# Editing a nanobody against an LprI family protein

An aspartate projects from a helix of the target, a lysozyme inhibitor LprI family protein from Burkholderiales, toward CDR2 of a 113-residue nanobody (VHH). Around it lie hydrophobic helix surfaces and exposed loops. All structures here are predictions, and every verdict on binding is computed from them rather than measured.

Target sequence: MRCTLLALATVSIVTLSHAKVDCKKAMTTLDINACAQADFEVVEKKLNDTYRRVMKSLSKPDEGLAYAEIKKGLIEAQRAWVVFRQKDCDAYYTLHASGTIRTVMYIGCMQNHAEQRIKALEEYAL

Starting nanobody: DVQLVESGGGLVQPGGSLRLSCAASESPSMRFVMAWYRQGPGEQRELVAVIFSLGTTNYADSVKGRFTISRDNAKNMVYLLMSNLRPEDTAVYYCNRLDDEPWGQGTQVTVSS

The predicted pose of the binder on its target:
Amino acid sequence: MRCTLLALATVSIVTLSHAKVDCKKAMTTLDINACAQADFEVVEKKLNDTYRRVMKSLSKPDEGLAYAEIKKGLIEAQRAWVVFRQKDCDAYYTLHASGTIRTVMYIGCMQNHAEQRIKALEEYAL
Amino acid sequence: DVQLVESGGGLVQPGGSLRLSCAASESPSMRFVMAWYRQGPGEQRELVAVIFSLGTTNYADSVKGRFTISRDNAKNMVYLLMSNLRPEDTAVYYCNRLDDEPWGQGTQVTVSS
Repeated sequence: MRCTLLALATVSIVTLSHAKVDCKKAMTTLDINACAQADFEVVEKKLNDTYRRVMKSLSKPDEGLAYAEIKKGLIEAQRAWVVFRQKDCDAYYTLHASGTIRTVMYIGCMQNHAEQRIKALEEYAL
Repeated sequence: DVQLVESGGGLVQPGGSLRLSCAASESPSMRFVMAWYRQGPGEQRELVAVIFSLGTTNYADSVKGRFTISRDNAKNMVYLLMSNLRPEDTAVYYCNRLDDEPWGQGTQVTVSS
């Protein structure tokens, strides 16, 4: 029972110190990782918005079976791409397994793939 | 391996300015987190400035307001503009992808009256 009270206090202190990172003050590894993650989340949101917009453009009624086949193919391609990105960046993370950089390098890998995918998805916009 | 080459150091009087440059030997993405570090005589290497992938910058308290990190993604270049230099800024300066091996040779900055 004693440890639960200390754990609650400790979680509150740790959570508050890292729950709201000011990225104009991020100079520790932990804070830099959090801010790199925040930038990645902005790009990931853009990827998801782009995918939804493209899928909506392919859902117009009676543009023919070609739109349905393109949409099906793109769903399958996106699922394969998600798996590919994960494995590629896992390999990249292993390459940098030693050192403090590995989390930022992983985030950078994931973000770079997302940016490339956004450009590729925009080729399908009708 | 990416090879980062630092340049632009030199001897300068207190209050002076220098602009350091960091070039990549290959065409790596300079859009990820990039940083400047410095190492004074007998000291550990310390983080001086960081630039994040979407352009946010941050600085060590000892250099805030005097140093500016910037990036030119088209040229694959990262810069450190140092102004109002002080003797305690004397160090070898390194650019890096955030504590990533191997380090470049660095560029010596000496601030001396």

Numbering runs sequentially along each chain, without an antibody scheme. The aspartate is target Asp39, which hydrogen-bonds to the binder's Ser53 and to the backbone of its Leu54. Each step makes an edit to the running best and is compared with it.

## L98Y

L98Y, in CDR3, is predicted to stabilize the complex. The binder's leucine rests against target Ile32, Ile101 and Val104. Tyrosine gives up Ile101, keeps the other contacts and adds a hydrogen bond to target Thr29. A ring with a polar tip probably suits this hydrophobic patch because a hydroxyl partner sits at its edge. Tyr98 is carried forward.

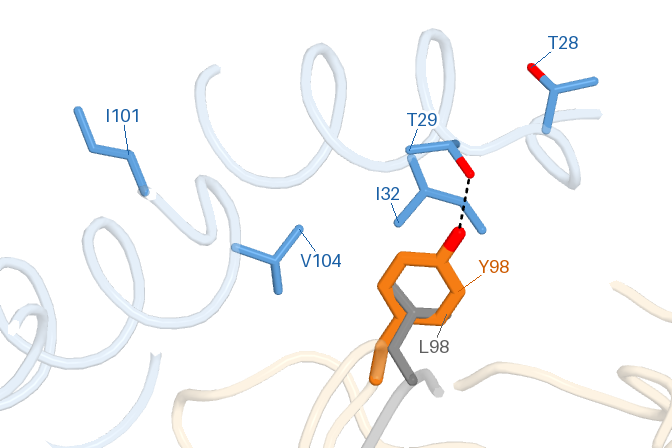
L98Y beside target Thr29, Ile32, Ile101 and Val104, with the old side chain gray, the new one orange and target residues blue. Only one of the repeated predictions is pictured each time, with dashes for its possible hydrogen bonds; the text follows the consensus of the predictions, so the two can differ.

## R31S

With R31S in CDR1, predicted affinity rises. The binder's arginine touches target Asn112 and forms a salt bridge with Glu115, but also lies near the like charge of Lys119. Serine fits against target Gln111 and Asn112 and hydrogen-bonds to Asn112 and Glu115. Short-range hydrogen bonds and relief from repulsion plausibly outweigh the lost salt bridge. Ser31 joins the running best.

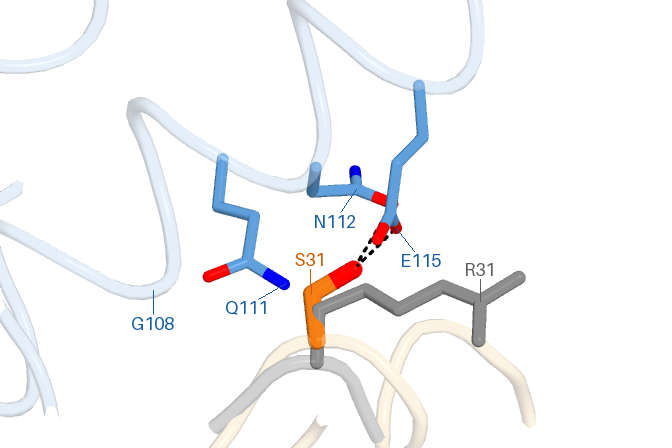
R31S with target Gly108, Gln111, Asn112 and Glu115.

## N58E

N58E, in CDR2, makes the nanobody far less likely to bind, by the model. Asparagine lies along the target loop from Lys24 to Met27, hydrogen-bonding to the backbone of Cys23, Lys25 and Ala26. The glutamate variant cannot be placed reliably, so its contacts are unknown. Glutamate is longer and cannot donate hydrogen bonds to backbone carbonyls, which may matter more than the nearby lysines. Asn58 stays.

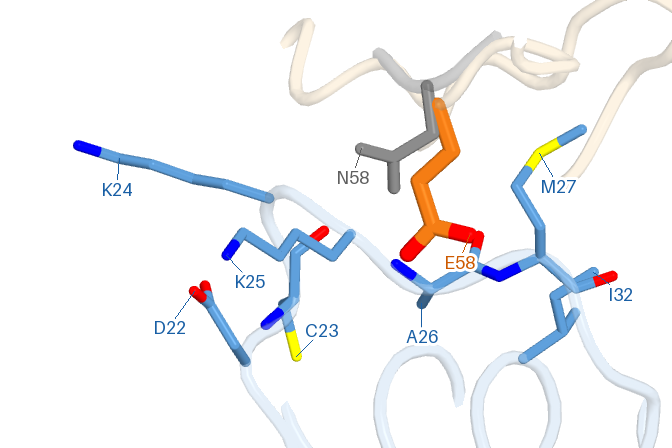
N58E, laid onto the earlier design's pose, beside the target stretch from Asp22 to Met27 and Ile32.

## R97V

Computed binding goes down with R97V in CDR3. Arginine hydrogen-bonds to target Tyr92 and leans on Met105, whereas valine only grazes Met105. The hydrogen bond from binder Ser31 to target Asn112 also disappears. The position seems to need arginine's reach and polar end, and the edit is dropped.

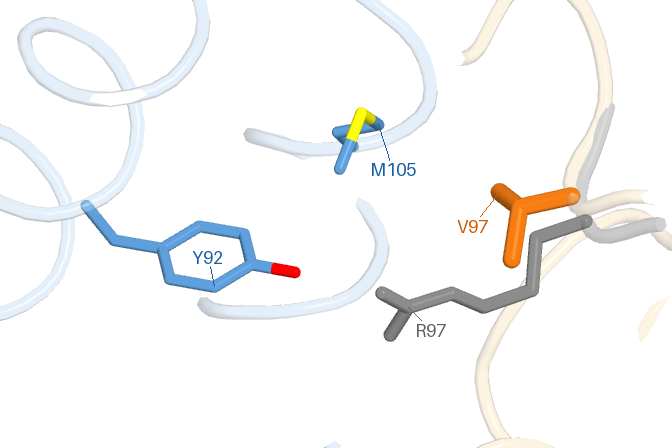
R97V with target Tyr92 and Met105.

## L54K

L54K, in CDR2, is predicted to destabilize the complex severely. Leucine packs against target Asp39 and Val42 while its backbone hydrogen-bonds to Asp39. Lysine might look like a partner for that aspartate, but the variant has no dependable binding geometry. A charged side chain is probably a poor cover for the nonpolar Val42. Leu54 is retained.

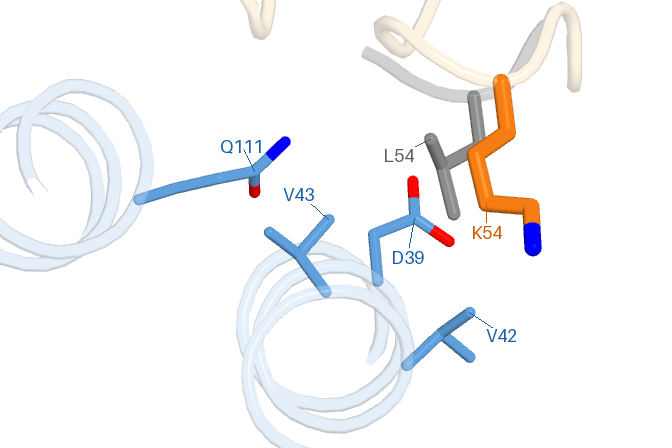
L54K, superimposed on the earlier design's pose, near target Asp39, Val42, Val43 and Gln111.

## D100V

Predicted affinity falls with D100V in CDR3. Aspartate and valine both contact target Met105. Elsewhere, binder Thr56 picks up target Lys24, and binder Tyr98 gains packing and a backbone hydrogen bond at target Thr29, while binder Phe52 loses target Ala36. These shifts do not clearly explain the decline. Asp100 remains.

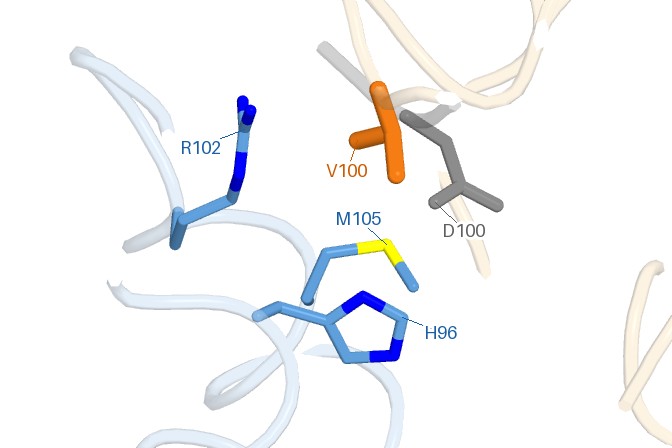
D100V with target His96, Arg102 and Met105.

## V50M

V50M, in CDR2, leaves computed binding about level. Valine only brushes target Ala26, Met27 and Ile32, and the longer methionine settles against Ile32. Binder Thr56 gains target Cys23 and Lys24, but binder Leu47 loses target Met27, and binder Phe52 loses Ala26 and Ala36. The gains and losses appear to cancel, and the running best keeps Val50.

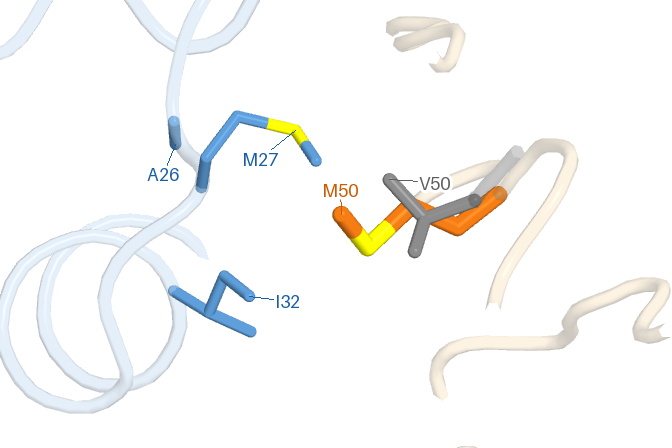
V50M with target Ala26, Met27 and Ile32.

## L54N

L54N is predicted to diminish binding greatly. Leucine's contacts with target Asp39 and Val42 give way to a complex that cannot be modelled with confidence. Asparagine is close to leucine in size and uncharged, so together with the lysine result this suggests that nonpolar character is what counts here. The edit is discarded.

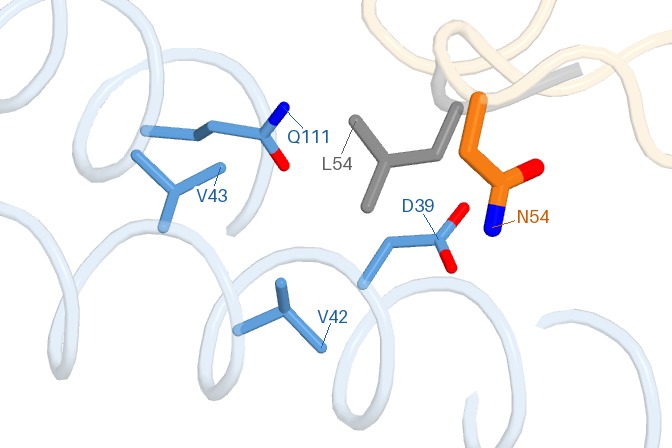
L54N, laid onto the earlier design's pose, with target Asp39, Val42, Val43 and Gln111.

## F52I

With F52I in CDR2, the nanobody is much less likely to bind, by the model. The phenylalanine ring spans target Ala26, Ile32, Cys35 and Ala36, where the loop meets the helix. No trustworthy pose emerges with isoleucine. It is also hydrophobic, but its smaller, branched shape presumably cannot fill the space that a flat ring does. Phe52 stays.

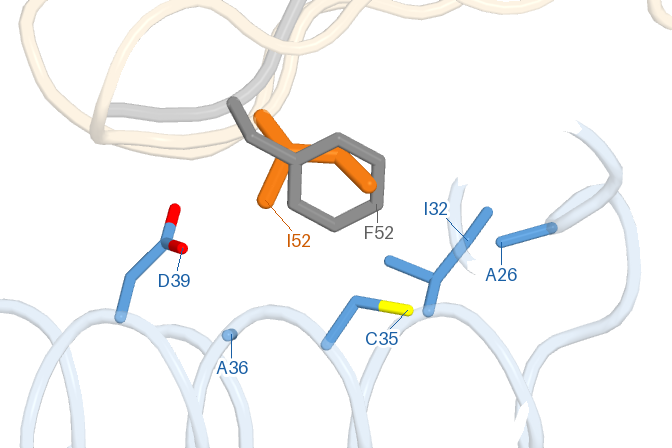
F52I with target Ala26, Ile32, Cys35, Ala36 and Asp39.

## D99E

Predicted affinity hardly moves with D99E in CDR3. Aspartate sits at the fringe of target Ile101, Arg102 and Met105, while the longer glutamate reaches a hydrogen bond with target Thr29. That bond may add little because water competes for such partners. The edit is not carried forward.

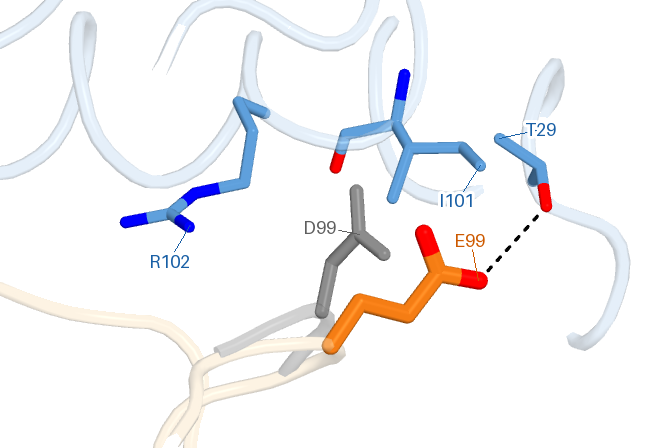
D99E with target Thr29, Ile101 and Arg102.

## P28V

P28V, in CDR1, is predicted to leave the complex about as stable as before. Proline touches target Asn112, and valine has no lasting contact with the target. The proline contact therefore seems to contribute little. With nothing gained, the running best keeps Pro28.

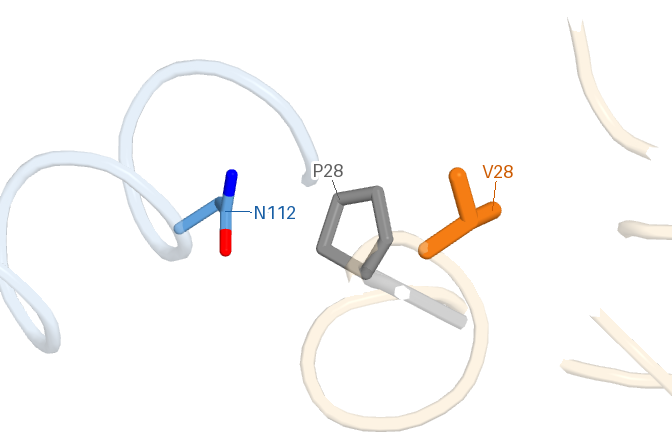
P28V beside target Asn112.

## N58I

Computed binding goes down sharply with N58I. Isoleucine packs against target Cys23, Ala26, Met27 and Cys35, but cannot make asparagine's hydrogen bonds to the loop backbone. Binder Thr56 gains target Cys23, and binder Phe52 loses target Ala26. Nonpolar packing apparently cannot make up for leaving that backbone without a partner. The edit is rejected.

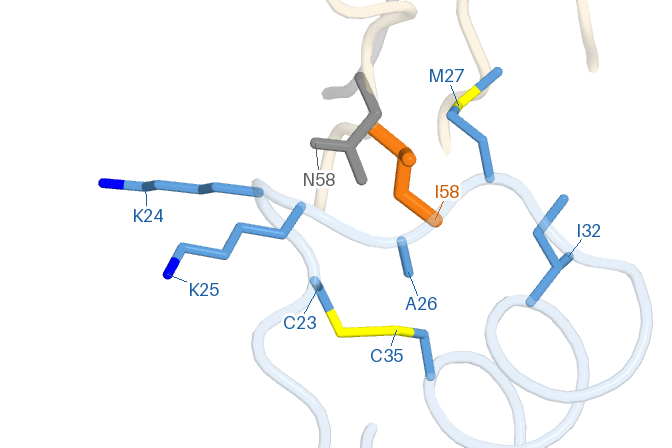
N58I with the target stretch from Cys23 to Met27, plus Ile32 and Cys35.

## D99I

D99I is predicted to diminish binding by a wide margin. Isoleucine turns aspartate's glancing contacts into packing on target Ile101, while binder Phe52 loses target Ala36. These changes hardly account for so large an effect. Since glutamate is tolerated, an acidic group near target Arg102 may help, or isoleucine may distort CDR3. Asp99 is kept.

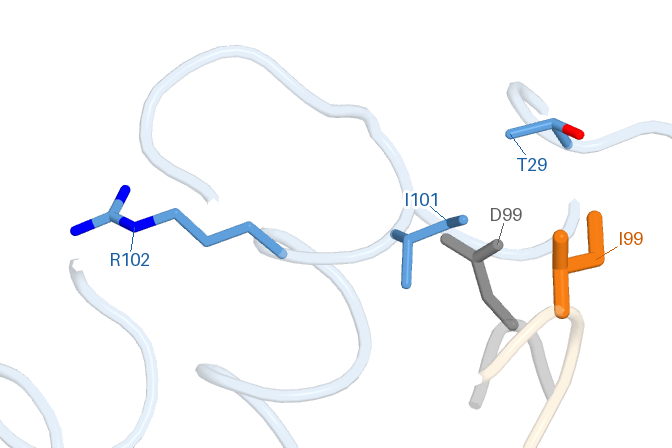
D99I with target Thr29, Ile101 and Arg102.

## N58S

N58S is predicted to boost binding. Serine still lies against target Lys24, Lys25 and Ala26 and keeps the hydrogen bond to the Ala26 backbone. It gives up asparagine's bonds to Cys23 and Lys25 and the contact with Met27. Binder Thr56 now packs on target Cys23 and Lys24, while binder Phe52 loses target Ala36.

Taken with glutamate and isoleucine, this suggests that the loop prefers a compact, neutral hydrogen-bonding partner, and that close fit matters more than the number of bonds. Ser58 enters the running best.

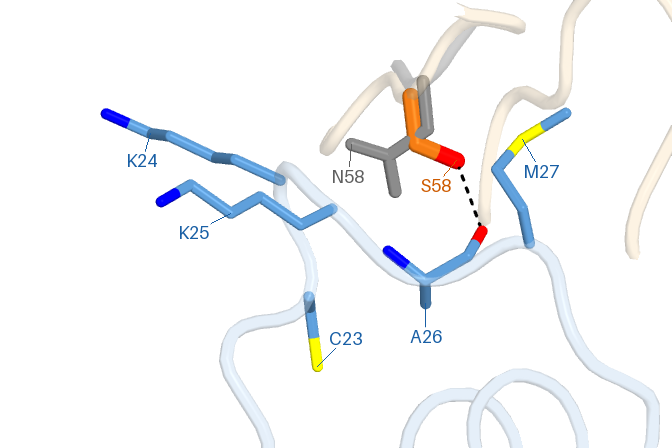
N58S along the target stretch from Cys23 to Met27.

## L54Y

L54Y makes the nanobody less likely to bind, by the model. Tyrosine covers target Asp39 and Val42, as leucine does, and extends to Val43, but the backbone hydrogen bond to Asp39 is lost. The ring may supply the nonpolar surface that lysine and asparagine lack, while its bulk shifts the binder's backbone. Leu54 stays.

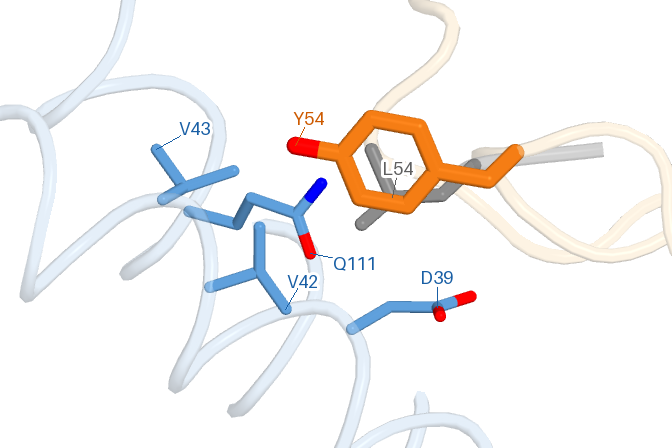
L54Y with target Asp39, Val42, Val43 and Gln111.

## E101D

Computed binding is essentially unchanged by E101D in CDR3. The binder's glutamate forms a salt bridge with target Arg102, which the shorter aspartate scarcely reaches. Either the bridge is worth little or a nearby negative charge is enough. The running best keeps Glu101.

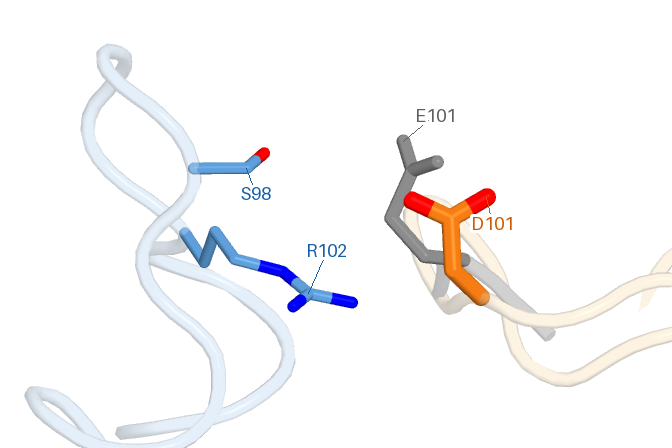
E101D with target Ser98 and Arg102.

## What this target wants

The best design overall combines L98Y, R31S and N58S. Its modelled interface is confident, and its predicted affinity is far above that of the starting nanobody.

Final nanobody: DVQLVESGGGLVQPGGSLRLSCAASESPSMSFVMAWYRQGPGEQRELVAVIFSLGTTSYADSVKGRFTISRDNAKNMVYLLMSNLRPEDTAVYYCNRYDDEPWGQGTQVTVSS

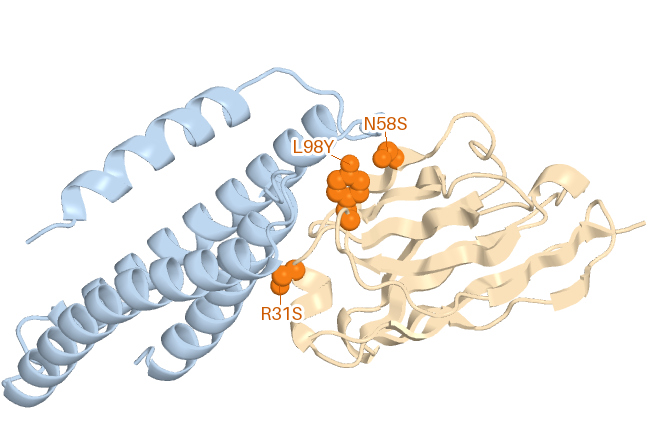
The whole final complex, with the target pale blue, the binder pale orange and side chains that differ from the start as orange spheres.

In CDR2, the predictions favor an aromatic ring at binder position 52, over target Ala26, Ile32 and Cys35. They favor leucine at 54, covering target Val42 with its backbone bonded to Asp39, and a small, neutral polar residue at 58 for the backbone of the target loop. Binder Ser53 bonds to target Asp39 and Gln111, though no edit tests it.

In CDR1, the model prefers serine to arginine at 31, facing target Asn112 and Glu115. In CDR3, it favors arginine at 97 to reach target Tyr92, tyrosine at 98 to join hydrophobic packing with a bond to target Thr29, and acidic residues at 99 and 100, for less clear reasons. Binder positions 28, 50 and 101 tolerate the substitutions tried.

The predictions argue against polar, charged or bulky replacements at 54, losing the ring at 52, glutamate or isoleucine at 58, and branched hydrophobic residues at 97, 99 or 100.